User: How can a binder cover a site where greasy side chains lie among charges and exposed backbone? My target is the toxin CcdB from Rhizomicrobium, and I have a 74-residue helical minibinder.

Target: MKQFDVFTNPDPASAKSHPYLVVLQSDVLDRLNTRIVAPLIPPTSLPFFERLMPVVSVEGASYVIDPTNMGAVHVRMLKNPVASLSGYRERILAAIDLVIVGI

Starting binder: SLEEELERMQEKAPRDQKEVKQILREEVAKVKADGKYSEEEKEEYARSGAEFFERVVRNYDEAIGKMEALVEAQ

Predicted structure:
Amino acid sequence: MKQFDVFTNPDPASAKSHPYLVVLQSDVLDRLNTRIVAPLIPPTSLPFFERLMPVVSVEGASYVIDPTNMGAVHVRMLKNPVASLSGYRERILAAIDLVIVGI
Amino acid sequence: SLEEELERMQEKAPRDQKEVKQILREEVAKVKADGKYSEEEKEEYARSGAEFFERVVRNYDEAIGKMEALVEAQ
């Protein structure tokens, strides 16, 4: 798996609120057994804070990345990526730079 | 050094939080000025911006606190 790969959320308790996860962890850390991920949230009737929550397309539908809700997931829970967001790299990293310190 | 990284984080945090706050203020102002949204929707949007900002601040404080603990332990 690679940075910016998208997976179906394996946790049924949260999958309705955010059906996908995107890997944000750098590929240089690929020997670790966990991955830092952020949720993809479906759009609502209200606009999102787009500079802080990038809008992306996954499987033909729009979602928003929420970089304030990152978590760690064991690699065995992340199987068969459904998409890659590497084409959004600059927008994703710009949002991360503003909302996360220590990267 | 760990001390240098802690100082960098402490300098970066208030600058980035100020920019995030300004971005959120601008976005909330756009929604408040748009006649297609109800007063309830405007209030919900403003609340979501404040909650987003609170999460940003909390995440910064947690990261800096962890680094402070590492510096103290060395």

Model: It must bury nonpolar surface without stranding polar groups. The site includes a target loop, Ser45 to Met53, and the target's tail from Asp97 onward. All structures and binding effects here, however plausible, are computed rather than measured.

User: Each round starts from the incumbent, the best design so far. Does valine in place of the binder's Asp16 help or hurt?

Model: It hurts predicted binding. On the binder's first helix, Asp16 sits near the like-charged target Asp97. Valine removes that charge and touches target Leu98, so the contacts leave the loss unexplained.

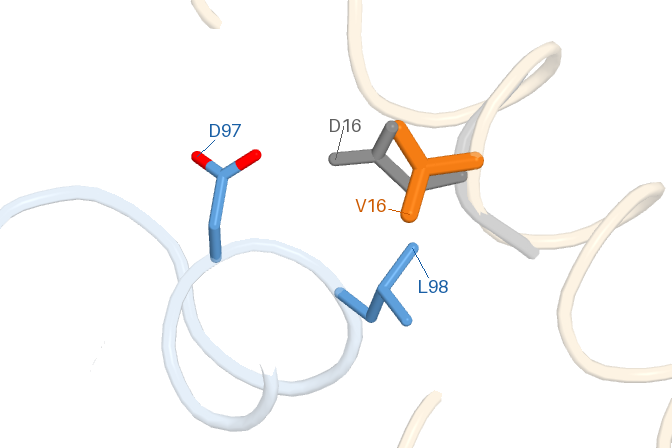
Valine (orange) in place of Asp16 (gray), with target Asp97 and Leu98 (blue). Only one of the repeated predictions is pictured each time, with dashes for its possible hydrogen bonds; a bond that most other predictions lack is treated as absent in the text.

User: What is the net effect of serine in place of Asp16 with phenylalanine in place of Tyr60?

Model: A predicted gain, and both carry forward. Serine removes the same charge and hydrogen-bonds to target Ile103's backbone. On the second helix, phenylalanine gives up tyrosine's bond to target Leu98 but lies along target Val99 to Gly102. Binder Lys12 loses its bonds to target Asp97. Neither substitution can take sole credit.

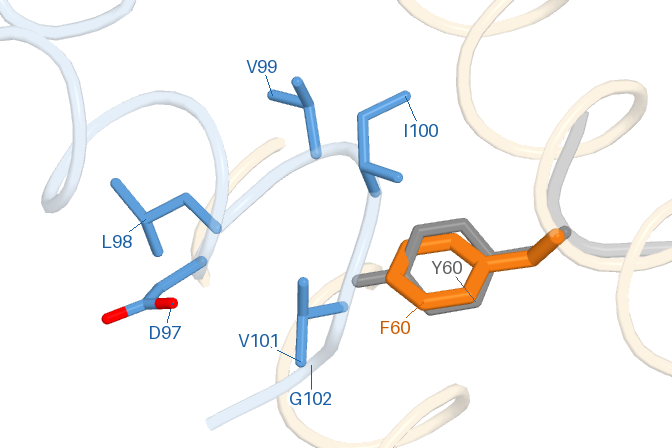
Phenylalanine in place of Tyr60, with target Asp97 through Gly102.

User: Does glutamine in place of Glu27 compromise recognition?

Model: No, predicted recognition improves, making this the incumbent. This first-helix residue still touches target Phe49 and now hydrogen-bonds to target Glu50's backbone. The likely reason is that an amide can donate a hydrogen bond where a carboxylate cannot.

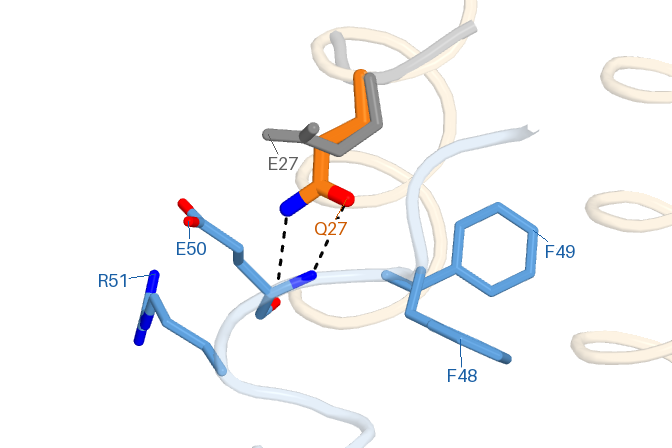
Glutamine in place of Glu27, with target Phe48 through Arg51.

User: Claim: histidine in place of Gln27 with isoleucine in place of Tyr45 binds better. Agree or disagree?

Model: Disagree; it is predicted to bind worse. Histidine touches target Pro47 and Phe49 but lacks glutamine's backbone bond. Isoleucine, on the second helix, trades target Phe49 for Leu46. Either change could be responsible.

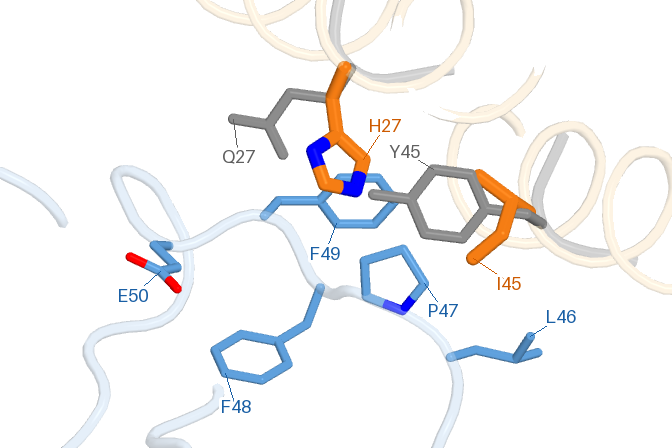
Histidine in place of Gln27 and isoleucine in place of Tyr45, with target Leu46 through Glu50.

User: What happens with methionine in place of Tyr45 and tyrosine in place of Phe60?

Model: Predicted binding drops sharply. Methionine only grazes target Pro47 and loses Phe49. Tyr60 hydrogen-bonds to the backbone of target Asp97 and Leu98, but the binder shifts and its Lys12 loses two such bonds. New hydrogen bonds need not mean a net gain.

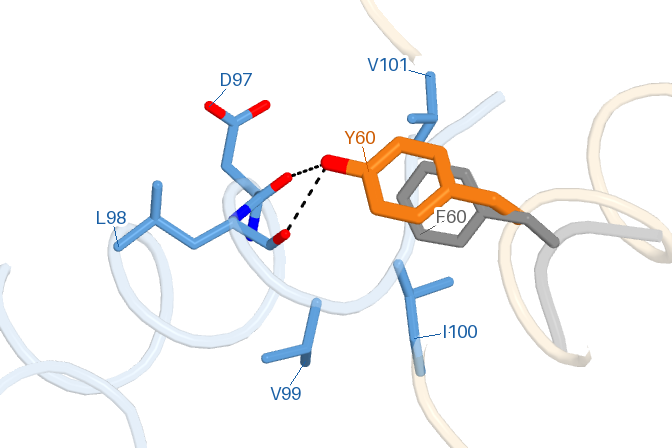
Tyrosine in place of Phe60, with target Asp97 through Val101.

User: Does methionine in place of Leu24 help or hurt?

Model: It hurts badly in the prediction. This first-helix position still meets target Phe49 and Leu52, but binder Gln27 loses its hold on target Glu50. The longer side chain may disturb its neighbours' fit.

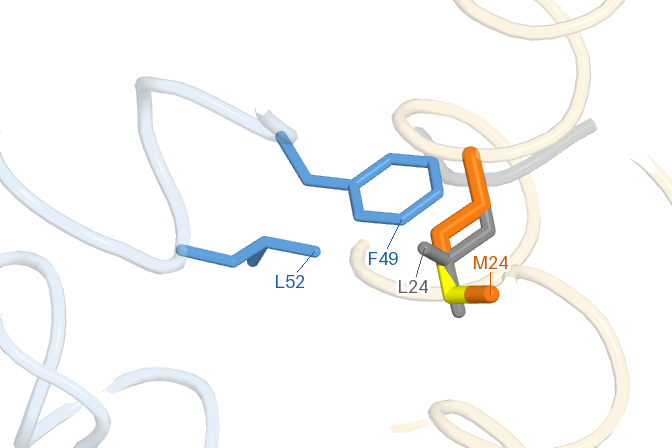
Methionine in place of Leu24, with target Phe49 and Leu52.

User: What is the net effect of serine in place of Glu44?

Model: Essentially none is predicted, so Glu44 stays. Serine, on the second helix, scarcely reaches target Leu46, which glutamate rests against. Binder Tyr45 picks up that contact, perhaps compensating.

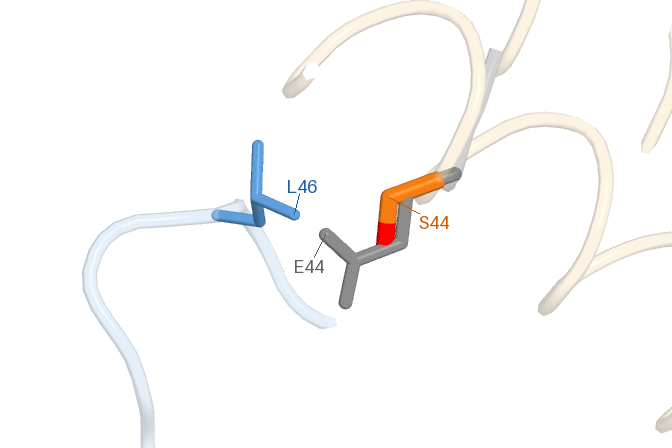
Serine in place of Glu44, with target Leu46.

User: Does leucine in place of Tyr45 compromise recognition?

Model: Yes, modelled recognition suffers greatly. Leucine keeps target Phe49 but exchanges Pro47 for Phe48, and binder Gln27 loses its backbone bond. A flat ring may fit this loop better than a branched chain.

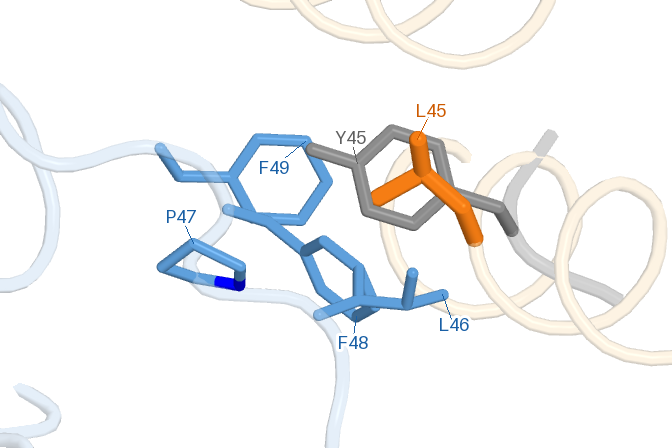
Leucine in place of Tyr45, with target Leu46 through Phe49.

User: Is the binder better with arginine in place of both Leu24 and Gln27, plus threonine in place of Val56?

Model: No, it is predicted to be far worse, with no reliable placement on the target. In the incumbent, Leu24 and Gln27 meet target Phe49, and Val56 meets target Val99. Added charge and polarity plausibly suit those greasy partners poorly.

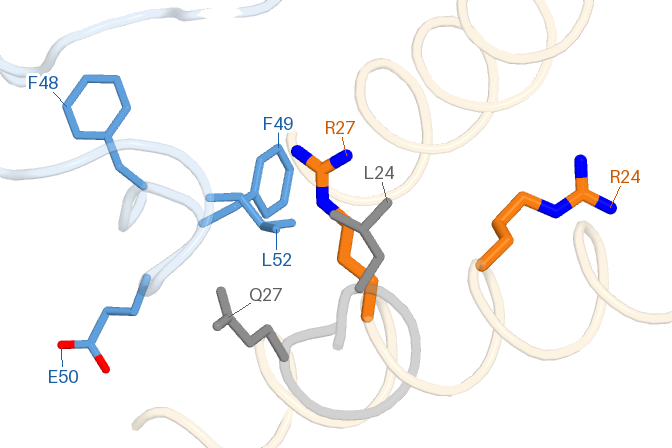
Arginine in place of Leu24 and Gln27, overlaid on the earlier pose, with target Phe49, Glu50 and Leu52.

User: What happens with arginine in place of Glu44?

Model: Binding is expected to stay put, and the incumbent stands. As with serine, contact with target Leu46 fades and binder Tyr45 takes it up. Charge seems to matter little here.

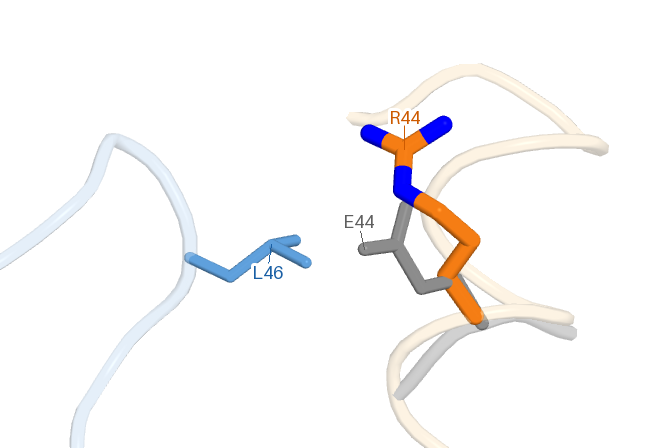
Arginine in place of Glu44, with target Leu46.

User: Take histidine in place of Met9, isoleucine in place of Tyr45 and valine in place of Phe60. Help or hurt?

Model: They hurt predicted binding severely, leaving no trustworthy arrangement. The incumbent's Met9 and Phe60 cover the target's tail while Tyr45 covers its loop, so both patches may be weakened at once.

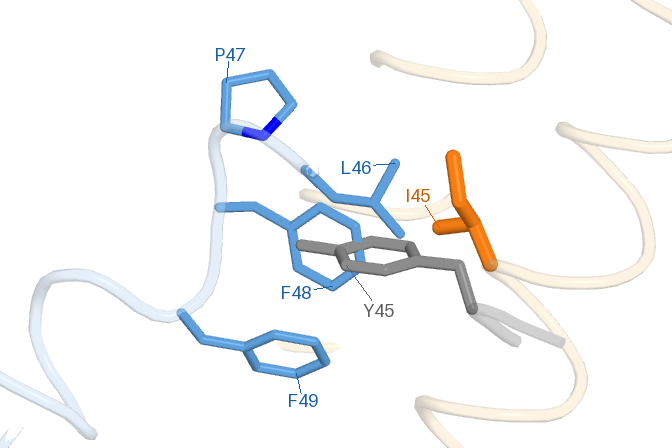
Isoleucine in place of Tyr45, with target Leu46 through Phe49.

User: What is the net effect of methionine in place of Ser16 with leucine in place of Val20?

Model: A large predicted loss, with the binder's position uncertain. Val20 nestles against target Leu52 and Leu98, and Ser16 sits one helical turn away. Enlarging both may crowd that surface.

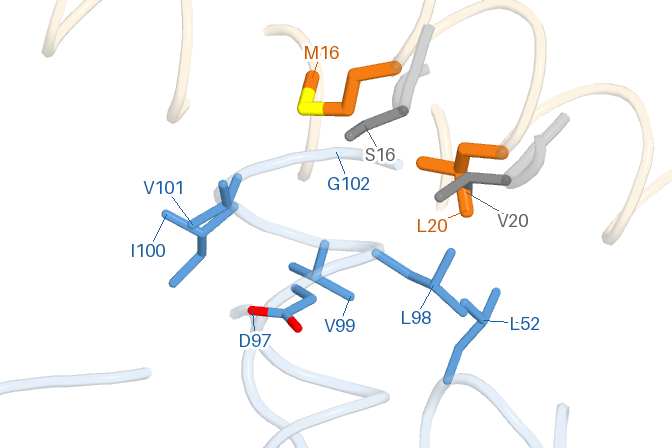
Leucine in place of Val20 and methionine in place of Ser16, with target Leu52 and Asp97 through Gly102.

User: Is recognition compromised by histidine in place of Tyr45, methionine in place of Phe60 and arginine in place of Glu68?

Model: No, it is predicted to improve, and all three enter the incumbent. Histidine keeps a ring against target Pro47 and Phe49 and adds a hydrogen bond to Pro47's backbone. Methionine covers target Val99 to Val101, as phenylalanine does. Binder position 68, on the second helix, makes no lasting target contact either way. The new bond may contribute, but no variant isolates it.

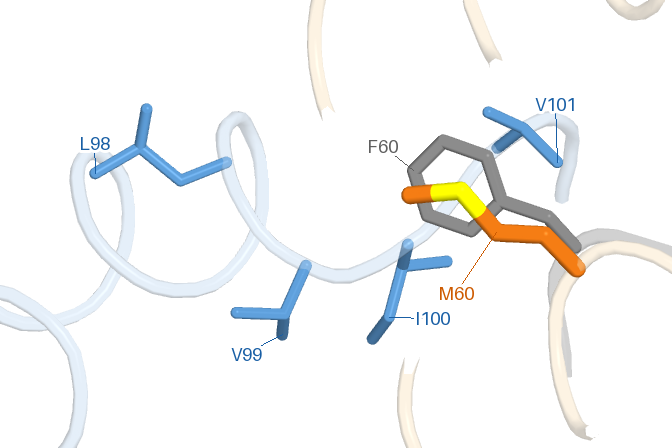
Methionine in place of Phe60, with target Leu98 through Val101.

User: Claim: phenylalanine in place of Glu44 binds better. Agree or disagree?

Model: Disagree; computed binding is far worse. Phenylalanine still meets target Leu46, but binder His45 stops resting on target Pro47. Since serine and arginine are tolerated, the rigid ring may be the trouble, although those variants have Tyr45 alongside.

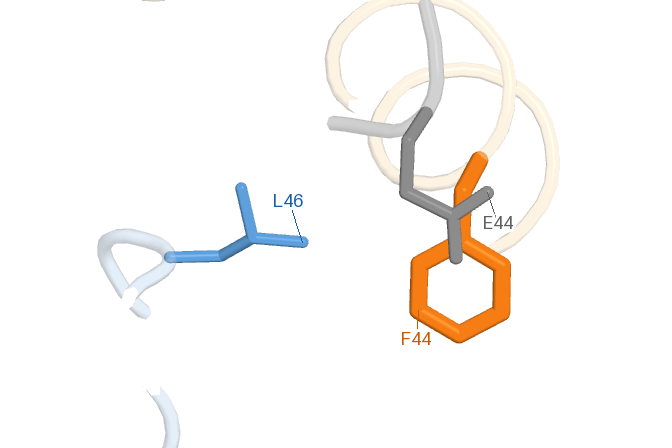
Phenylalanine in place of Glu44, with target Leu46.

User: What happens with glycine in place of Ser16?

Model: Predicted binding falls steeply. Both residues only brush the target, yet binder Met9 loses target Val101 and Gly102, and binder Lys12 loses its bond to target Asp97's backbone. Glycine's flexibility may loosen the first helix.

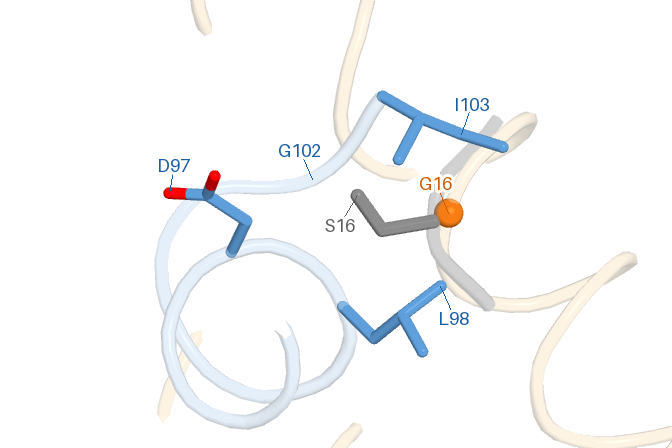
Glycine in place of Ser16, with target Asp97, Leu98, Gly102 and Ile103.

User: Do methionine in place of Glu19, leucine in place of Phe52 and alanine in place of Val56 help or hurt?

Model: They are predicted to hurt greatly. Methionine forfeits the salt bridge to target Arg51. On the second helix, leucine loses target Val99 and alanine hardly reaches it. Binder Gln27's backbone bond also disappears, so the blame cannot be apportioned.

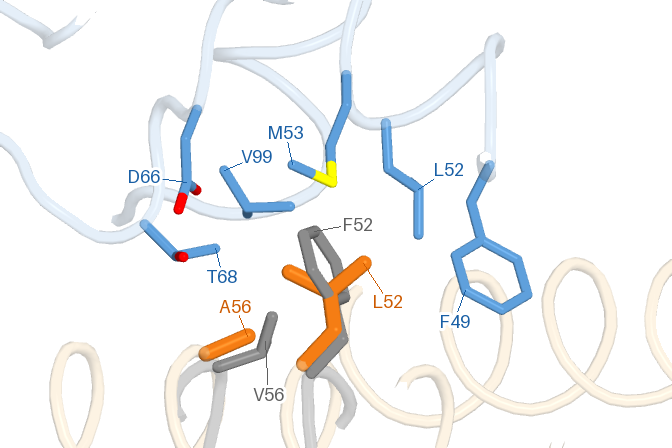
Leucine in place of Phe52 and alanine in place of Val56, with target Phe49, Leu52, Met53, Thr68 and Val99.

User: What is the net effect of lysine in place of Ile23 with arginine in place of Gln27?

Model: A heavy predicted loss, and no dependable complex emerges. Ile23, on the first helix, lies against target Arg51 and Leu52, while Gln27 bonds to the same loop. Positive charges here might repel target Arg51 and be costly to bury.

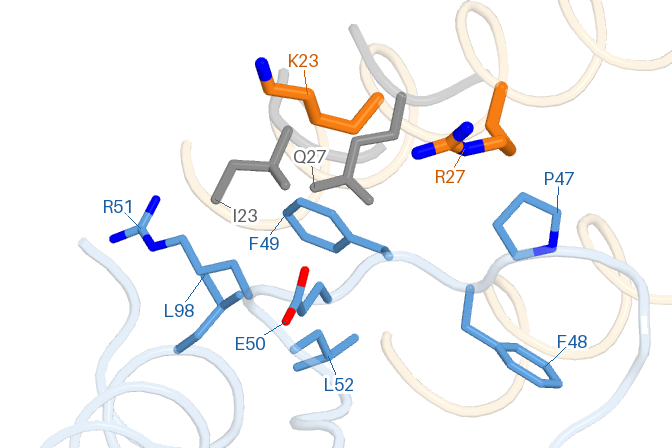
Lysine in place of Ile23 and arginine in place of Gln27, with target Pro47 through Leu52 and Leu98.

User: Does arginine in place of Val31 compromise recognition?

Model: Yes, severely, in a prediction that cannot place the binder with confidence. Val31, on the first helix, rests on target Pro47, and a long charged chain probably cannot fit that small nonpolar contact.

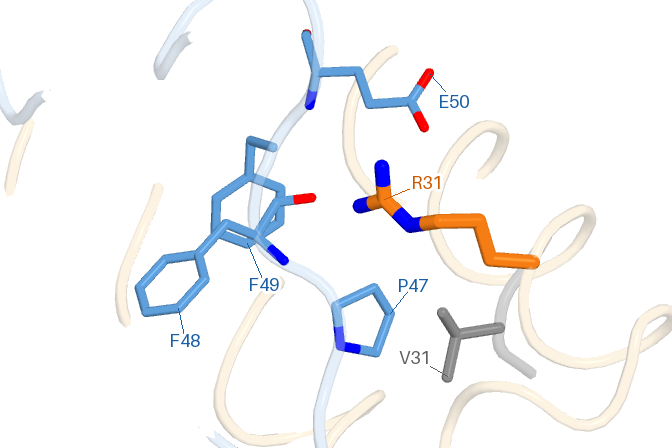
Arginine in place of Val31, overlaid on the earlier pose, with target Pro47 through Glu50.

User: Which design is best overall?

Model: The one with serine in place of Asp16, glutamine in place of Glu27, histidine in place of Tyr45, methionine in place of Tyr60 and arginine in place of Glu68. It is predicted to bind far better than the start, with a confidently modelled interface.

Its sequence: SLEEELERMQEKAPRSQKEVKQILREQVAKVKADGKYSEEEKEEHARSGAEFFERVVRNMDEAIGKMRALVEAQ

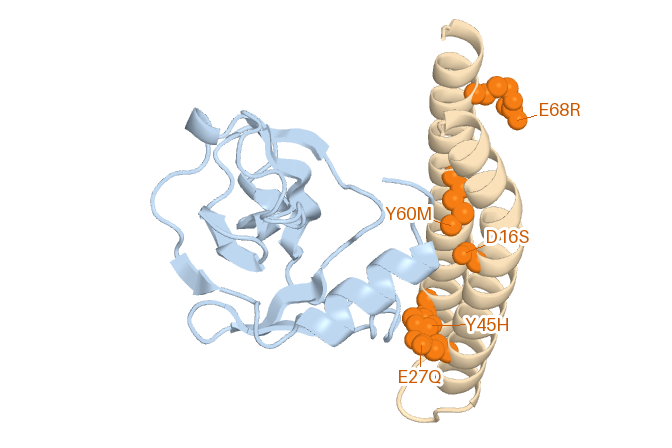
The whole complex, with the target pale blue, the binder pale orange and side chains differing from the start as orange spheres.

User: What does this target want from a binder?

Model: The predictions favor closely fitted nonpolar side chains, edged by hydrogen bonds to the target's backbone. Binder Val20, Ile23, Leu24 and Val31 cover the loop, Phe52 spans loop and tail, and Met9, Val56 and methionine or phenylalanine at 60 cover the tail. Binder Gln27 and His45 bond to the loop's backbone, while Lys12 and Glu19 pair with target Asp97 and Arg51.

On the binder, they also favor serine at 16 and a ring at 45, and tolerate varied polar residues at 44. They disfavor glycine or valine at 16, methionine at 24, phenylalanine at 44 and arginine at 31. Positive charge at 23, 24 or 27 and smaller residues at 52 and 56 also look risky, though that evidence comes only from combined substitutions.